# Nanobody design against Nymphalidae XRCC2

The target was XRCC2, a DNA repair protein of the RAD51 family, from the butterfly family Nymphalidae. The sequence used may represent a single domain. Its site combined helical surface with neighbouring loops.

Target sequence: MASIKCKMESGIQLLARLSKKTGIERFYPIIFESGPKLGDFIEIYGEGSTTCLLGDLICECLIPNDLNGPEASIIVFNTDGKLTLDYLINLSKIKLSKRLKNSTNKPCHDSKVINSLLNLMLKNLFILDIYNTTQFYTSIQNLEFFLTKYSNVSLCIFDTLTAFYWDEQNLQKATKMDSYVKKLLRIVQKIVKDFKITVLYSRPEYFSTSKESIENLEPCYENSESEQINYRIQIVYNEKDVNLVNVRTYNKQFQKKFHIFNDEIVWL

Starting nanobody (VHH) sequence: DVQLVESGGGLVQPGGSLRLSCAASESLSKFLLIAWYRQGPGEQRELVAVIFRRGLTLYADSVKGRFTISRDNAKNMVYLLMSNLRPEDTAVYYCNRGEDDPWGQGTQVTVSS

All structures and binding effects described here were computed and would need to be confirmed by experiment. Residues are numbered sequentially along each chain, without an antibody numbering scheme. Each mutant was made from and compared with the template, meaning the best design up to that point. The first template was the starting nanobody, which could not be placed reliably on the target.

1. As a result of L56N, in CDR2, predicted affinity decreased. The change replaced a hydrophobic side chain with a polar amide of similar size. Neither version had a dependable binding geometry, so contacts could not explain the loss. L56 was kept.

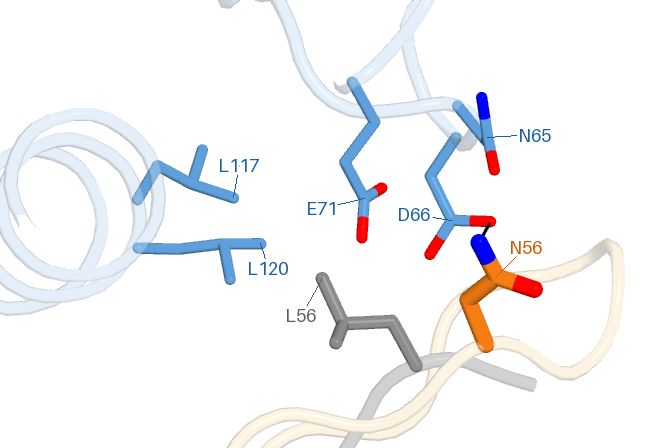
Binder change L56N near target N65, D66, L117 and L120, with the old side chain in gray, the new one in orange and target residues in blue. In every panel, a dashed line is a polar contact in that particular model; the discussion ignores those that don't recur across predictions.

2. If F52Y were made in CDR2, the predictions suggested, binding would probably be compromised. Tyrosine added a hydroxyl to the ring, but the nanobody's placement remained uncertain and no interaction could be blamed. The template retained F52.

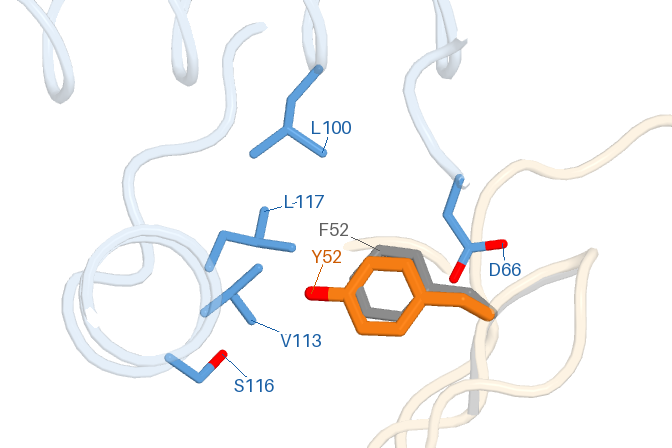
Binder change F52Y with target D66, L100, V113 and L117.

3. When the binder underwent R54K, in CDR2, its complex was predicted to form more readily. The nanobody now adopted a credible pose. Its K54 hydrogen-bonded to target N68 and the backbone of target N65, and lay against target D66, to which its own backbone also hydrogen-bonded. Both side chains are positive, so lysine's smaller tip may have fitted this polar loop better than arginine's broad one. This mutant became the template.

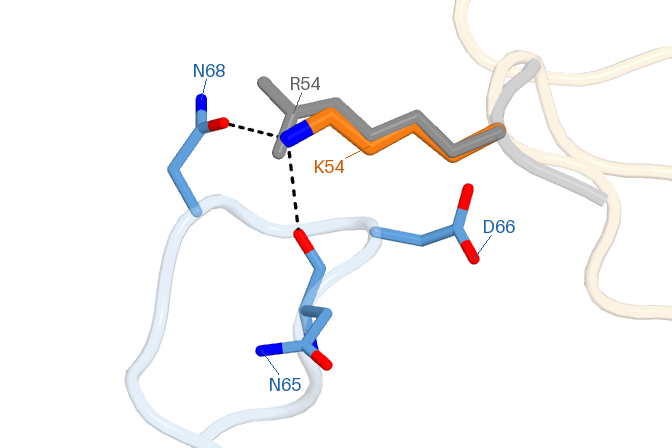
Binder change R54K with target N65, D66 and N68.

4. As a result of L32F, in CDR1, computed affinity fell. Binder L32 had rested against target L67, L100, S103 and T104, whereas the mutant could no longer be positioned with confidence. A rigid ring was perhaps too bulky for the space that leucine filled. L32 stayed.

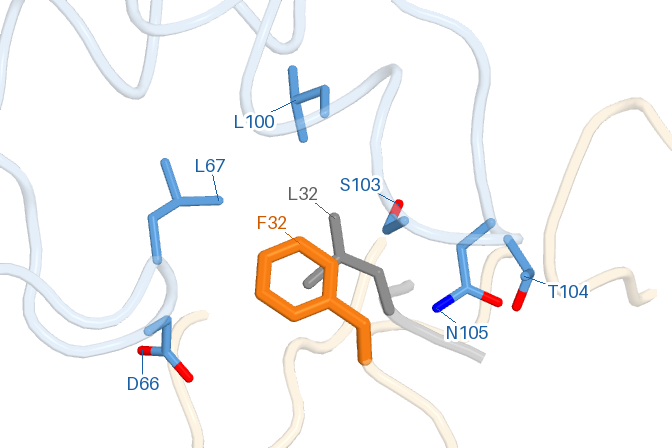
Binder change L32F with target L67, L100, S103 and T104.

5. If L33S/D101F were made, in CDR1 and CDR3 respectively, predicted binding would be greatly improved. Binder L33 had leaned on target C108, and serine instead hydrogen-bonded to that residue's backbone. Binder D101 had only grazed target K106, while phenylalanine packed against it, as a ring can along lysine's hydrocarbon stem. The backbones of binder K30 and L32 also gained hydrogen bonds to target N105, with L32 settling against it. The gain could not be assigned to either change alone, and both entered the template.

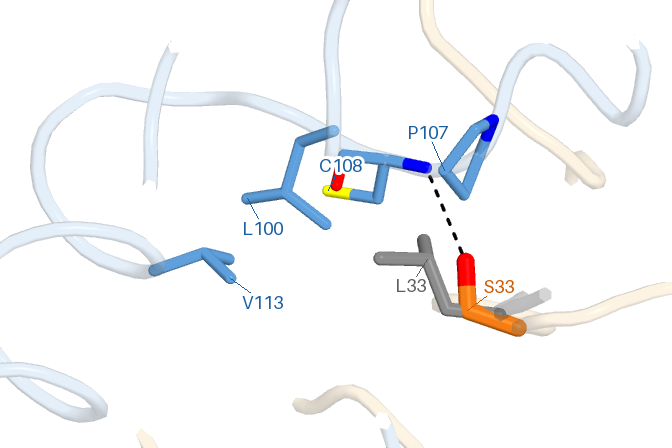
Binder change L33S with target L100, P107, C108 and V113.

6. When the binder underwent S33F, the modelled complex formed far more readily. The serine's bond to target C108 disappeared and the pose shifted. Binder F33 nestled against target L100, N102 and V113, and its backbone hydrogen-bonded to N102. The backbones of binder K30 and L32 left target N105 for S103 and N102 respectively, and L32 gained packing with target L100. The ring probably covered this nonpolar patch better than either serine or the original leucine. F33 was carried forward.

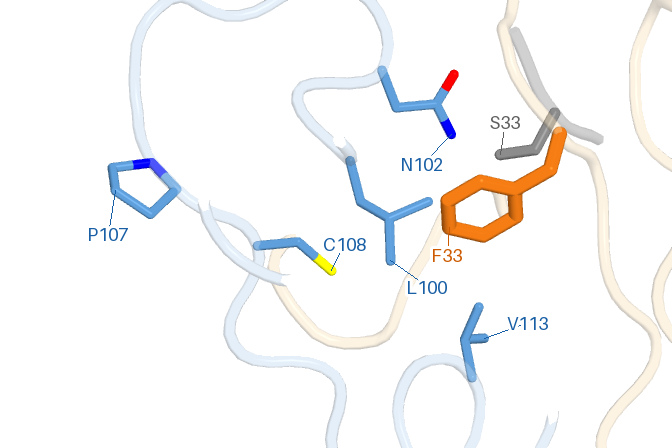
Binder change S33F with target L100, N102, C108 and V113.

7. As a result of F52W/G98H, predicted affinity dropped sharply. Binder F52 had sat against target D66, L100 and L117, while G98, in CDR3, had only brushed target D110. With both enlarged, no trustworthy pose remained. Crowding at either position was plausible, but the effects could not be separated. Neither change was kept.

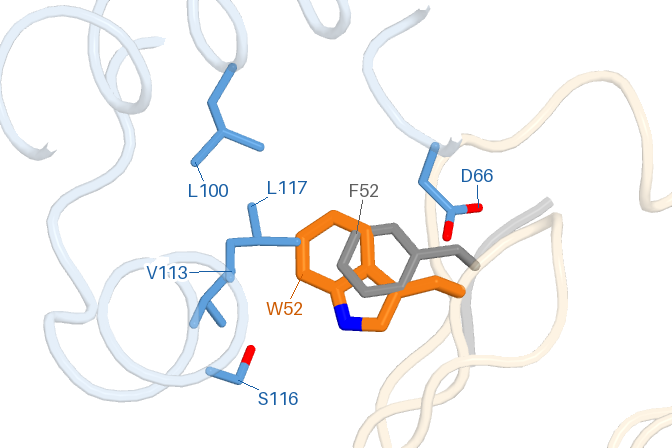
Binder change F52W with target D66, L100, V113 and L117.

8. If G98D were made, binding would be severely compromised, according to the prediction. Where glycine had made slight contact with target D110, aspartate lay against target N102 and hydrogen-bonded to it. Binder R97 also gained a bond to target S103. However, binder L32 lost its packing with N102, and the backbones of binder K30 and E99 lost their bonds to target S103 and D110. A side chain here may have displaced its neighbours, and a negative charge near D110 may have added to the cost. G98 was retained.

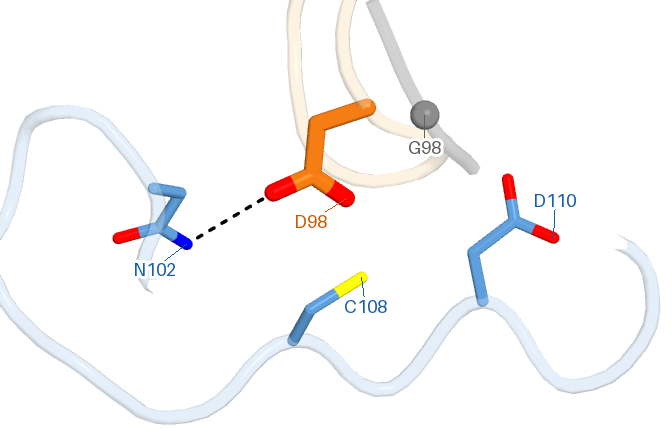
Binder change G98D with target N102, C108 and D110.

9. When the binder underwent F31M/R53I, its complex was expected to form about as readily as before. Binder position 31 only skimmed target N102 and S103 in both versions, as did position 53 with target D66. Both seemed peripheral, which would explain why removing a positive charge near D66 had no evident cost. The template was unchanged.

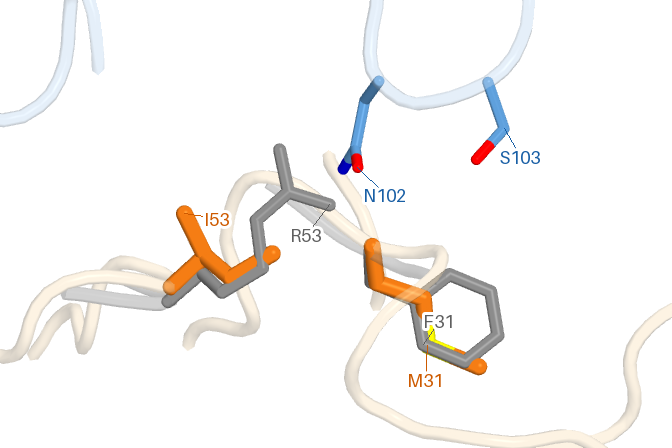
Binder changes F31M/R53I with target N102 and S103.

10. As a result of F31L/L58W, modelled affinity decreased. Binder position 31 stayed at the margin. In CDR2, L58 had contacted target S116 and L117, but tryptophan kept only S116. Packing of binder L32 with target L67 and of binder L56 with target D66 was also lost. Binder K54 regained its bond to the target N65 backbone, and binder K64 moved away from the like-charged target K123, but these did not compensate. A poor fit of tryptophan against the helix seemed the likelier cause, although it was not tested alone. Both changes were dropped.

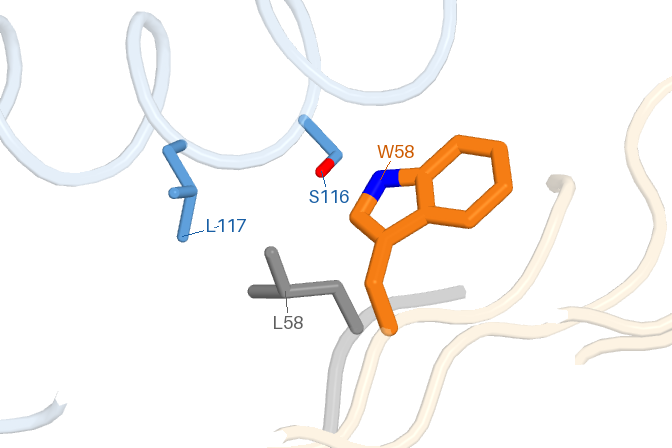
Binder change L58W with target S116 and L117.

11. If F31V were made, predicted binding would be essentially untouched. Valine kept a glancing contact with target N102 and no longer reached S103. The bond from the binder K30 backbone to target S103 also went, suggesting that neither it nor the ring at position 31 mattered much. The template kept F31.

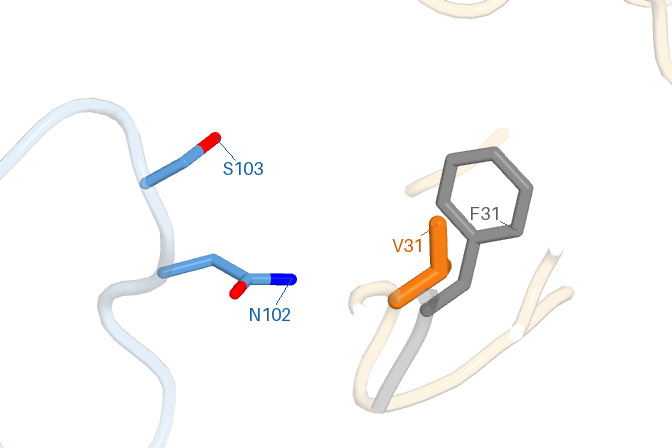
Binder change F31V with target N102 and S103.

12. When the current template underwent F52Y, its complex was predicted to form much less readily. Tyrosine still met target D66 and L117 but lost phenylalanine's contact with L100, and binder E99 stopped packing against target K112. The hydroxyl was probably hard to accommodate beside the leucines, since burying a polar group without a partner is costly. F52 stayed, as it had after mutant 2.

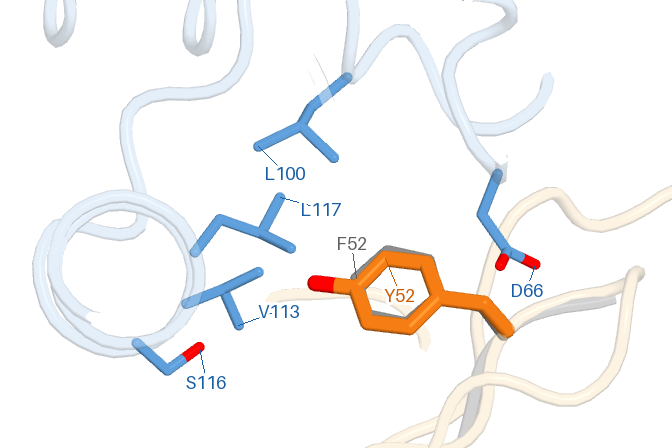
Binder change F52Y with target D66, L100, S116 and L117.

13. As a result of E99H, in CDR3, computed affinity fell steeply. Binder E99 had lain against target D110 and K112, forming a salt bridge with the lysine. Histidine preserved the packing and backbone hydrogen bond with D110 but lost K112 entirely. New contacts from binder F33 to target C108 and binder R97 to target S103 did not make up the difference. The salt bridge apparently outweighed any repulsion between the glutamate and D110. E99 was retained.

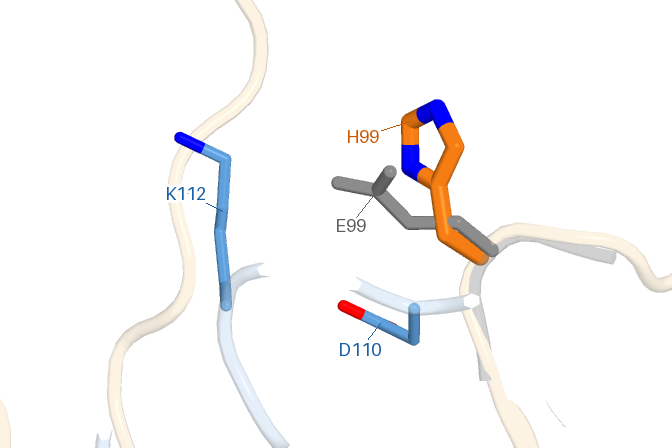
Binder change E99H with target D110 and K112.

14. If F33Y were made, binding would be expected to weaken. Tyrosine maintained contact with target L100 and V113 and the backbone bond to target N102. However, neither it nor binder L32 packed against N102 any longer, and binder E99 lost its packing with target K112. The extra hydroxyl may have disturbed the close fit of CDR1. The template kept F33.

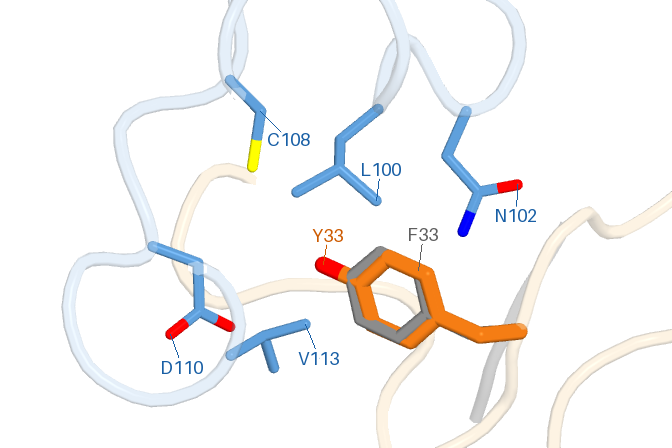
Binder change F33Y with target L100, N102 and V113.

15. When the binder underwent L32F/L58A, the modelled complex formed far less readily. Binder F32 still reached target L67 and L100 but gave up leucine's packing and backbone bond with N102. Binder A58 lost target L117 and scarcely reached S116. Extra packing by binder F33 and F52 did not offset this. Both changes plausibly contributed, as L32F alone had fared poorly on an earlier template and alanine is too short to replace leucine's surface. Neither was adopted.

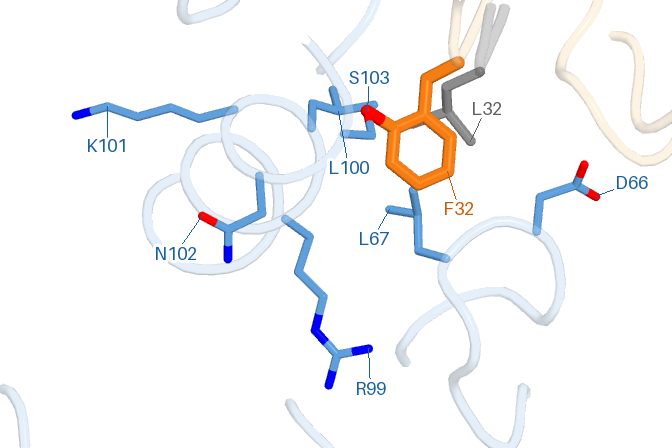
Binder change L32F with target L67, L100 and N102.

16. As a result of L56I, predicted affinity decreased greatly. Isoleucine retained leucine's contacts with target D66 and L120 and added a backbone hydrogen bond to D66. The losses lay elsewhere: binder K30's bond to target S103, and the packing of binder E99 and D100 with target K112 and H109. Branching nearer the backbone may have nudged the nanobody, but the local contacts did not explain so large an effect. L56 stayed.

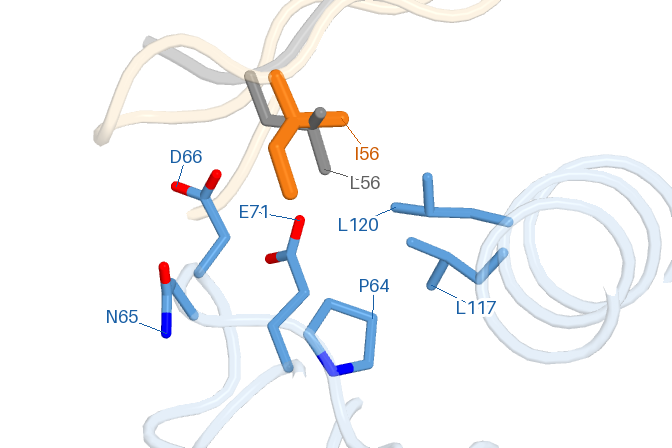
Binder change L56I with target D66, L117 and L120.

The best design overall was mutant 6, which carried L33F/R54K/D101F relative to the starting nanobody. It had a confidently modelled interface and was predicted to bind far better than the start.

Final sequence: DVQLVESGGGLVQPGGSLRLSCAASESLSKFLFIAWYRQGPGEQRELVAVIFRKGLTLYADSVKGRFTISRDNAKNMVYLLMSNLRPEDTAVYYCNRGEDFPWGQGTQVTVSS

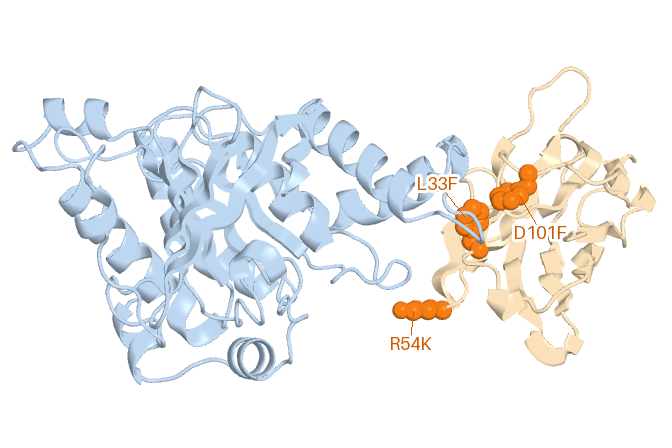
The whole final complex, with the target in pale blue, the binder in pale orange and the side chains that differ from the start as orange spheres.

## What the predictions favored

The predictions favored closely fitted hydrophobic side chains over the target's nonpolar surface. In CDR1, these were L32 against target L67 and L100, and F33 against target L100 and V113, both with backbone bonds to target N102. In CDR2, they were F52 against target L100 and L117, L56 against target L120, and L58 against target S116 and L117. Binder F101 ended up against target T104, although its own contribution was never isolated.

Around this core, the preferred polar residues were lysine at binder position 54, facing target D66 and N68, and glutamate at binder position 99, paired with target K112. Glycine fared best at binder position 98, while positions 31 and 53 appeared tolerant.

In the binder, the predictions argued against hydroxyls on the rings at 33 and 52, a ring at 32, asparagine or isoleucine at 56, aspartate at 98 and loss of the salt bridge at 99. Tryptophan at 52 or 58, alanine at 58 and histidine at 98 also looked best avoided, though each was tried only alongside another change.